# Mutational analysis of a minibinder against a BrnT family toxin

The target was a BrnT family toxin from Sphingomonas.

Target sequence: MEIEFDPAKRLLTLTDRRLDFLDAPRLFESRSLTVVDDRIDYGEERFVSYGFIDAIAIALVWTDREGVMRIISMRKMHIEEIQYVGLD

Starting minibinder sequence: MEELEKEFLKNPENAEVSEKLAKILIESLKKGLSPEEFYKKAQALLKEHPGVSKNRAIIAGRYSKKKAVEEVGLERKAEMMIDFYIDHQ

Modelled complex:
Amino acid sequence: MEIEFDPAKRLLTLTDRRLDFLDAPRLFESRSLTVVDDRIDYGEERFVSYGFIDAIAIALVWTDREGVMRIISMRKMHIEEIQYVGLD
Amino acid sequence: MEELEKEFLKNPENAEVSEKLAKILIESLKKGLSPEEFYKKAQALLKEHPGVSKNRAIIAGRYSKKKAVEEVGLERKAEMMIDFYIDHQ
Repeated sequence: MEIEFDPAKRLLTLTDRRLDFLDAPRLFESRSLTVVDDRIDYGEERFVSYGFIDAIAIALVWTDREGVMRIISMRKMHIEEIQYVGLD
Repeated sequence: MEELEKEFLKNPENAEVSEKLAKILIESLKKGLSPEEFYKKAQALLKEHPGVSKNRAIIAGRYSKKKAVEEVGLERKAEMMIDFYIDHQ
């Protein structure tokens, strides 16, 4: 899986949330759910993938850029999201 | 992260945007706006400040959450709004 991202945003996320964009491919090694994020029209399709990395429930926001997954954001799922997706 | 915020806020434009963003977040929480409604107001503010990069906007968002929670509480709702804001920078 080929990924890209803003290096500065990777560092802010790692520092603030202790989550690393480089770990994003691991979310897809187990049960995951991907939905289209249509809440904001950015002129591109954005997706949210829900899954687990090291037993931590993760929400990953990304977009497809010519077959490369561009990581936009990575965070823990909110409680409502955990209930919605019914994971594990 | 407190040290990063202190250095960030020494820049007057960063401080201005952070205070204005906090005001918008506080009002959005009081009115019960959705994260999407907050985001649109936040983006209108950022368009008035083109010198503030996306990464500076993220730092301003974290500061604004801290200020809003101190002012009105509602920590879970403030987190949801700022997470949505950050997710879309």

All structures and binding outcomes described here were predicted by computation, and none was measured.

## The target loop around Ile40 and the helix around Asp16

Round 1 introduced Y39N into helix 3 of the binder, where Tyr39 had rested against the target's Ile40. The variant ranked lower than the starting design, which remained the template, the best design so far and the basis for the next mutation. The mutant could not be placed on the target with confidence. Asparagine may have been too short and polar to cover Ile40, while offering nothing in exchange.

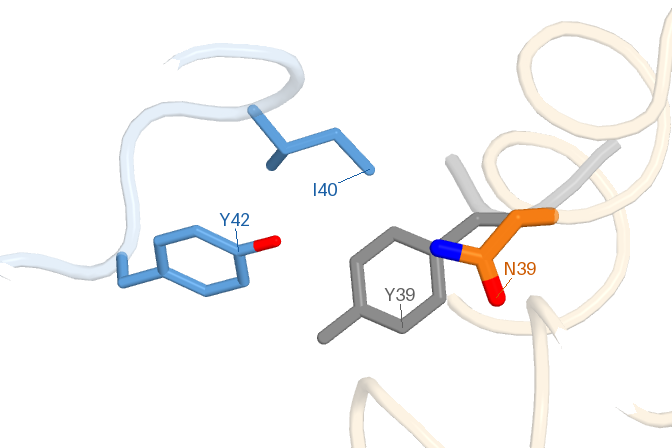
Y39N near target Ile40 and Tyr42, with the old side chain in gray, the new one in orange and target residues in blue. In every panel, a dashed line is a polar contact in that particular model; the text counts only contacts that most of the models share.

In round 2, H88L replaced a helix 5 histidine that hydrogen-bonded to the target's Asp37 and lay against its Ile40 and Tyr42. Predicted binding was essentially unchanged, and the template was kept. Leucine preserved both packing contacts without the hydrogen bond, suggesting that the bond contributed little. The binder's Phe84 also lost contact with target Ile40.

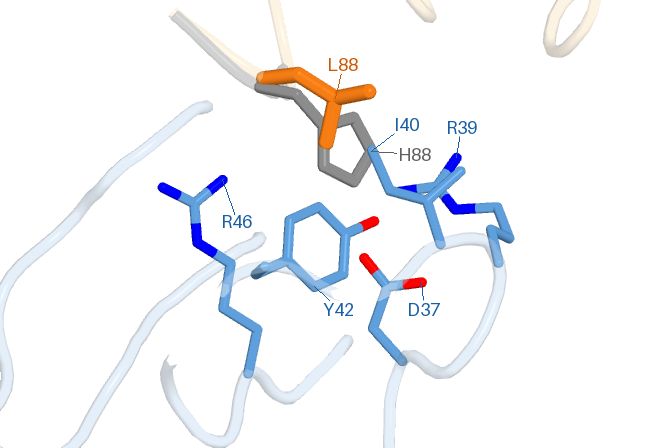
H88L beside target Asp37, Ile40 and Tyr42.

Round 3 tested L4R in helix 1, where the binder's Leu4 had no stable contact with the target. This variant was predicted to bind better and became the template. Arg4 only grazed the target's Thr15, too little to explain the gain, although attraction to the nearby target Asp16 may have helped.

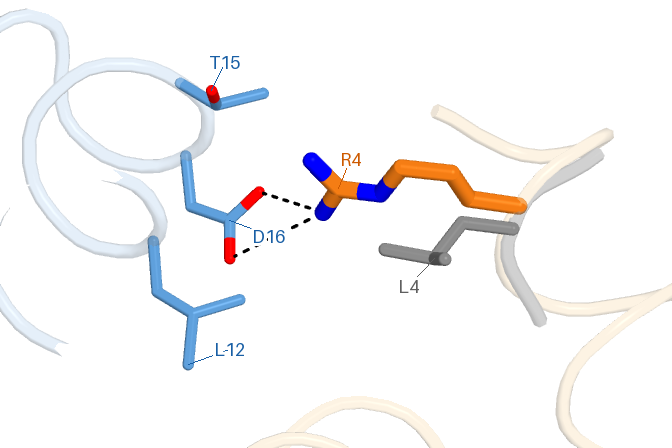
L4R alongside target Leu12, Thr15 and Asp16.

Round 4 applied H88L to the new template, in which the binder's His88 had its earlier contacts and a backbone hydrogen bond with target Tyr42. The two designs ranked about equally, so the mutation was set aside. Leu88 still lay against target Ile40 and Tyr42, and this packing apparently sufficed without the hydrogen bonds.

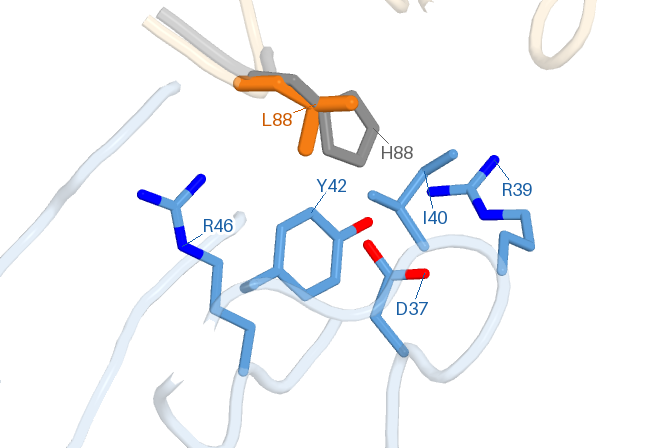
H88L among target Asp37, Arg39, Ile40 and Tyr42.

## Contacts with target His78, Asp16 and Arg39

The mutation in round 5 was M80L, at a helix 5 methionine that leaned on the target's His78. It made no appreciable difference to predicted affinity and was not retained. Leucine reached the same histidine, so either hydrophobic side chain seemed adequate.

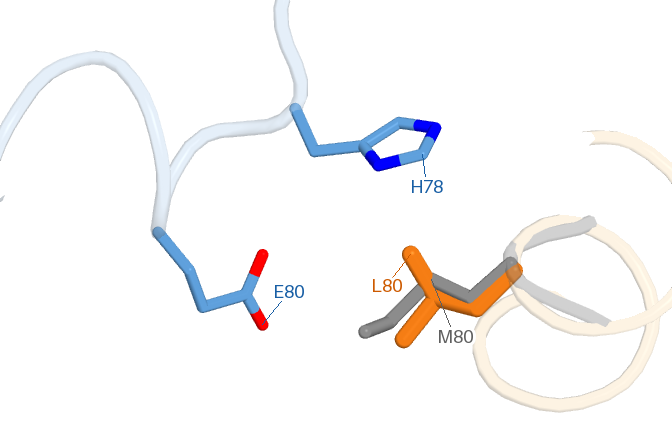
M80L next to target His78 and Glu80.

Round 6 made R62H in helix 4. The binder's Arg62 had formed a salt bridge with the target's Asp16, but also sat close to its positively charged Arg17. The mutation was predicted to boost binding and was carried forward with L4R. His62 nestled against Asp16 and hydrogen-bonded to it. Being shorter and mostly uncharged, histidine probably satisfied the carboxylate while easing repulsion from Arg17.

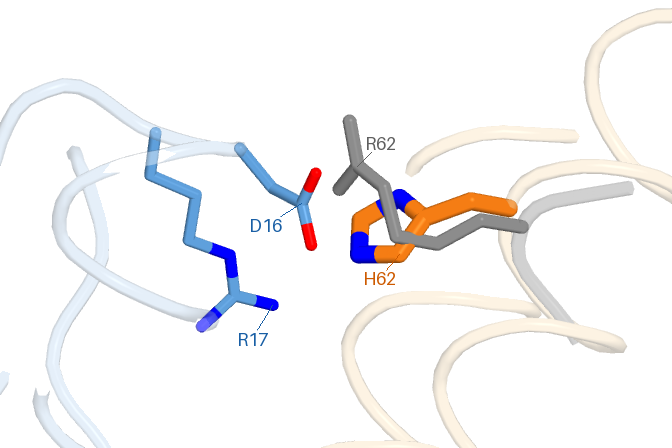
R62H with target Asp16 and Arg17.

In round 7, H88L was made on this template, where the binder's His88 hydrogen-bonded to target Asp37 and Tyr42 and pressed against Ile40 and Tyr42. The ranking hardly moved, and histidine stayed. Leucine kept the packing, while the binder's Asp87 gained a salt bridge to target Arg39. Binder Glu36 and Phe84 lost their contacts with target Arg39 and Ile40, respectively, so gains and losses may have cancelled.

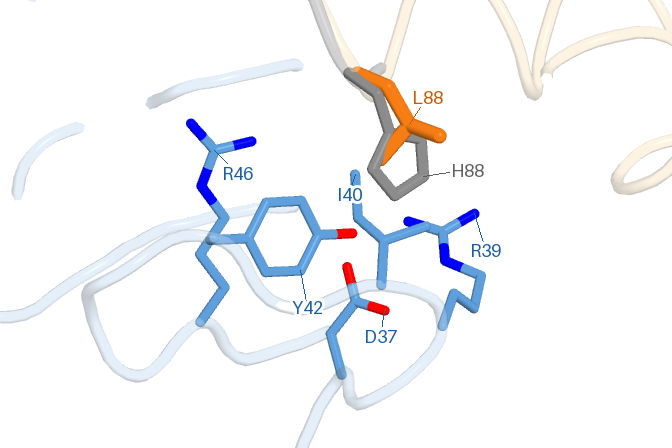
H88L and the target segment from Asp37 to Arg46.

Round 8 added a hydroxyl group through F84Y, at a helix 5 phenylalanine that contacted the target's Arg39 and Ile40. Predicted affinity was lower, and the mutation was dropped. Tyr84 only brushed Arg39. The binder also lost the contact of Glu36 with target Arg39, the backbone hydrogen bond of Ile86 with target Lys9, and the hydrogen bond of His88 with target Asp37. The hydroxyl may have fitted poorly and displaced its neighbours.

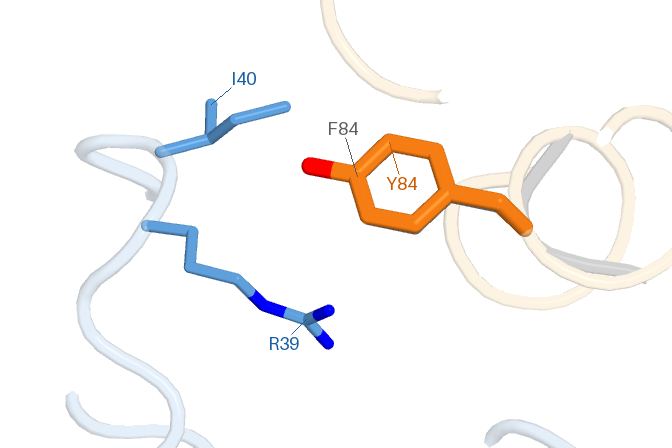
F84Y beside target Arg39 and Ile40.

## The binder's periphery and the basic patch at target Arg75

Round 9 examined L74G, in a binder loop that made no lasting contact with the target. The variant ranked level with the template and was not adopted. Gly74 had no steady partner either, consistent with a position outside the interface.

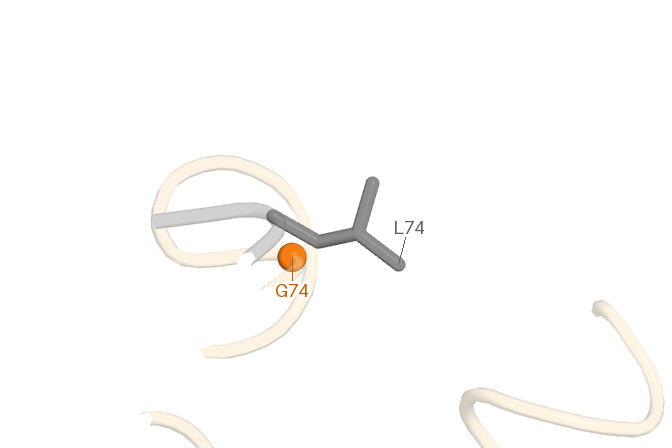
L74G, with no target residue near enough to be drawn.

In round 10, D83Q removed a negative charge from helix 5. The binder's Asp83 had formed a salt bridge with target Arg17, hydrogen-bonded to target His78, and packed against both that histidine and target Arg75. The variant was predicted to bind far worse and was discarded. No reliable bound arrangement emerged, plausibly because a neutral amide could not replace a carboxylate between two arginines.

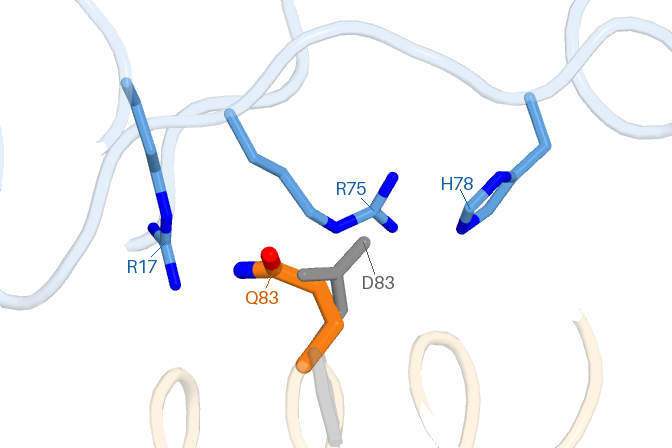
D83Q among target Arg17, Arg75 and His78.

Round 11 reversed a charge in helix 2 with K23E, at a lysine lacking any steady target contact. Predicted binding stayed about the same, leaving the template in place. Glu23 likewise did not engage the target, and the contact between binder Glu36 and target Arg39 disappeared at no evident cost.

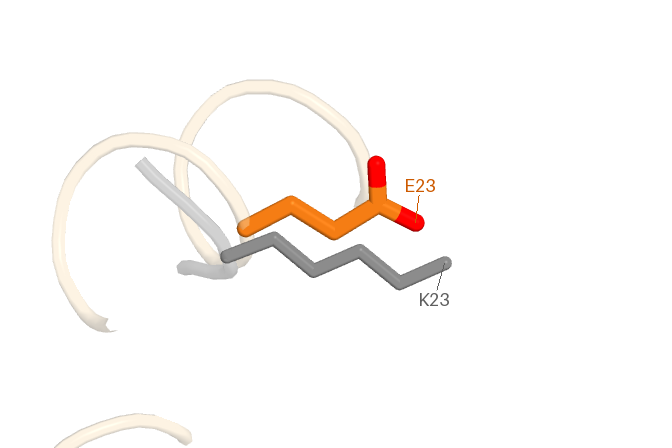
K23E, with no target residue within drawing range.

Round 12 tried D83E, lengthening the binder aspartate that engaged target Arg17, Arg75 and His78. This variant ranked alongside the template, which was retained. Glu83 kept the packing and the hydrogen bond to His78, but formed its salt bridge with Arg75 instead of Arg17. Elsewhere, packing was gained at target Ala8 and Ile40 and reduced at target Leu12 and Val61. Since glutamate and glutamine are nearly the same size, the contrast with D83Q pointed to negative charge as the important property.

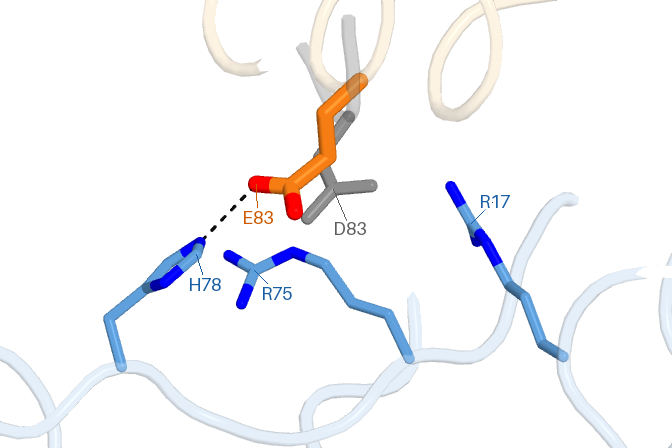
D83E with target Arg17, Arg75 and His78.

Round 13 introduced D87H, one turn further along helix 5. The binder's Asp87 had touched target Val61 and Ser73, hydrogen-bonded to that serine and formed a salt bridge with target Arg75. The mutation was predicted to diminish binding sharply and was rejected. The resulting complex was too uncertain to assign contacts. A bulkier ring without negative charge probably suited neither the space nor the arginine.

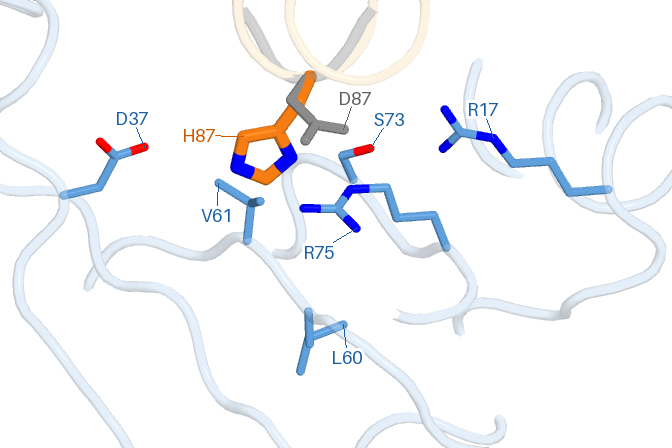
D87H laid onto the template's pose, near target Val61, Ser73 and Arg75.

## Binder helices 3 and 5 against the target's loop and strands

Round 14 combined D87H and H88L, replacing the binder aspartate paired with target Arg75 and the histidine that met target Asp37, Ile40 and Tyr42. The double mutant ranked far lower, and the template stood. No dependable binding mode was found. Given the single mutants, D87H was the likely cause, and Leu88 did not compensate.

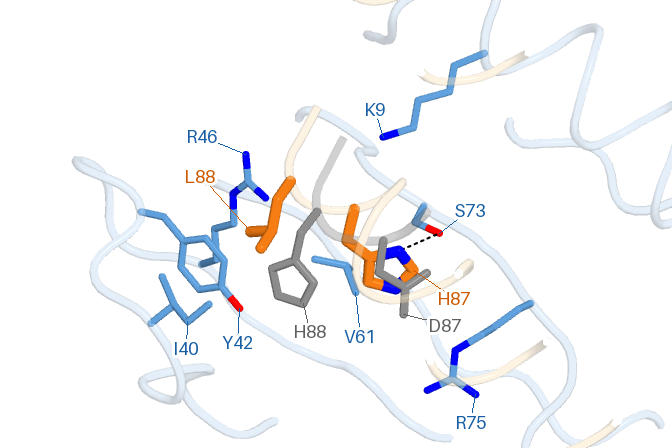
D87H and H88L with target Ile40, Tyr42, Ser73 and Arg75.

Round 15 combined Y39E and H88L. The binder's Tyr39 and His88 had both touched target Ile40, and the histidine also hydrogen-bonded to target Asp37 and Tyr42. Predicted affinity was far higher, and both mutations entered the template.

Glu39 made only glancing contact with the target's Arg39, while Leu88 settled against that arginine and target Tyr42. The binder's Phe84 moved from target Arg39 and Ile40 to Arg75, and binder Asn55 gained a hydrogen bond to target Asp6. Binder Glu36 left target Arg39, and binder Lys54 approached the like-charged target Arg46. Because H88L alone had been neutral on the same template, Y39E appeared necessary, but it was never tested singly and the two may have cooperated. Unlike the asparagine of round 1, glutamate offered a charge complementary to target Arg39, which may have encouraged the rearrangement.

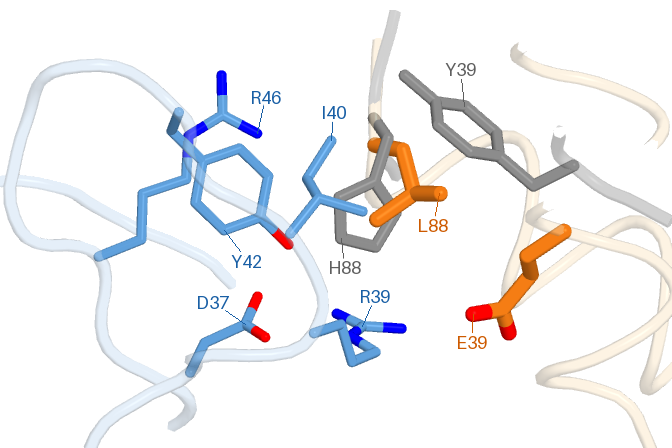
Y39E and H88L around target Arg39, Ile40 and Tyr42.

## The target helix from Lys9 to Asp16

Round 16 placed H62L in helix 4, where the binder's His62 touched and hydrogen-bonded to target Asp16. The variant ranked far below the template and was not kept. Its position on the target could not be modelled with confidence. Arginine and histidine can both donate hydrogen bonds, whereas leucine probably left the carboxylate facing a nonpolar group.

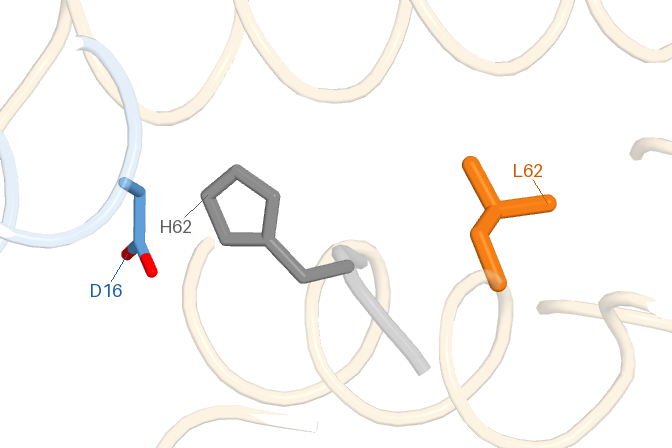
H62L superimposed on the template's pose, beside target Asp16.

In round 17, I58L altered a helix 4 isoleucine lying against the target's Lys9 and Leu12. The mutant was predicted to bind worse, so isoleucine remained. Leucine touched the same residues, and the contacts therefore did not explain the result, although its different branching may have fitted less closely.

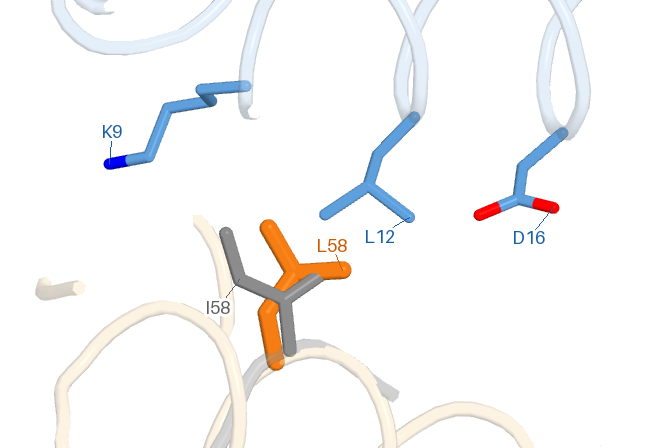
I58L near target Lys9, Leu12 and Asp16.

Round 18 made Q89E at the binder's C-terminus, where Gln89 shared a backbone hydrogen bond with target Lys9. It ranked lower and was not carried forward. Glu89 scarcely reached Lys9. Binder Glu39 gained a salt bridge to target Arg39, and binder Ile86 a backbone hydrogen bond to Lys9. However, binder Asp87 and Leu88 no longer packed against that arginine, and binder Ile59 lost target Leu12. The lost packing may have outweighed the new polar contacts.

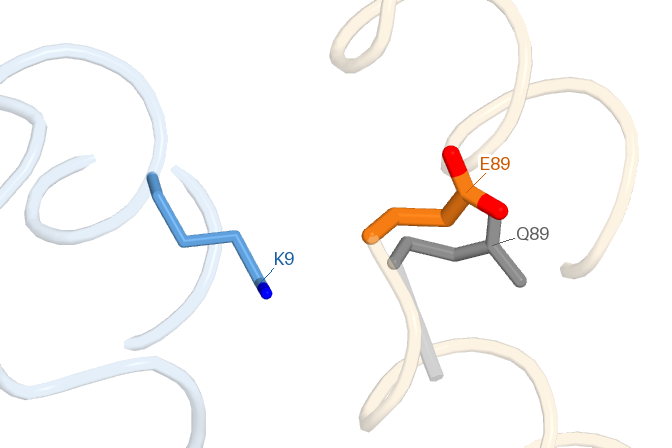
Q89E next to target Lys9.

## The interface as a whole

The best design came from round 15 and carried L4R, Y39E, R62H and H88L. It ranked far higher than the starting design, and its interface was predicted with confidence.

Final sequence: MEEREKEFLKNPENAEVSEKLAKILIESLKKGLSPEEFEKKAQALLKEHPGVSKNRAIIAGHYSKKKAVEEVGLERKAEMMIDFYIDLQ

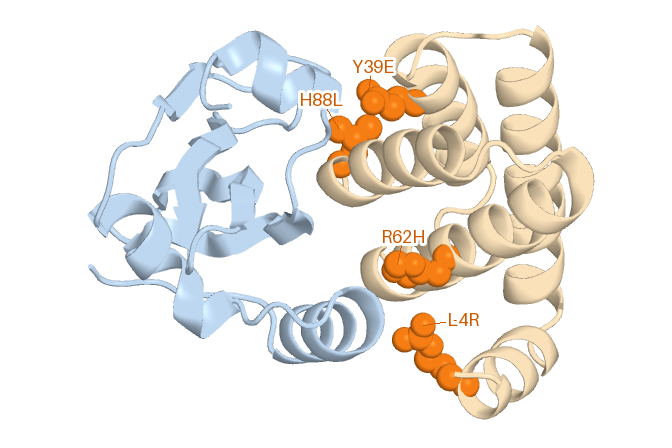
The whole final complex, with the target in pale blue, the binder in pale orange and side chains that differ from the start as orange spheres.

The predictions favored an interface carried by binder helices 4 and 5. In helix 5, they called for carboxylates facing the target's Arg17, Arg39 and Arg75: aspartate or glutamate at position 83, and aspartate at 87. Around these, methionine or leucine served at binder position 80, and phenylalanine was preferred to tyrosine at 84. Histidine and leucine were comparable at 88 when exchanged alone, but the largest predicted gain came from pairing Leu88 with Glu39 in helix 3.

In helix 4, the predictions favored isoleucine at 58 against target Lys9 and Leu12, and a hydrogen-bond donor at 62, preferably histidine, opposite target Asp16. Binder Asn55 and Ile59 also covered Leu12 but were never varied. Arginine was preferred to leucine at binder position 4, and formed a salt bridge with target Asp16 in the final model. Mutations at binder positions 23 and 74, away from the interface, mattered little.

The predictions argued most strongly against removing the negative charge at binder position 83 or 87 and against a nonpolar residue at 62. They also disfavored Asn39, Leu58, Tyr84 and Glu89 in the binder, the last suggesting that an added acidic residue did not necessarily help, even on this largely basic surface.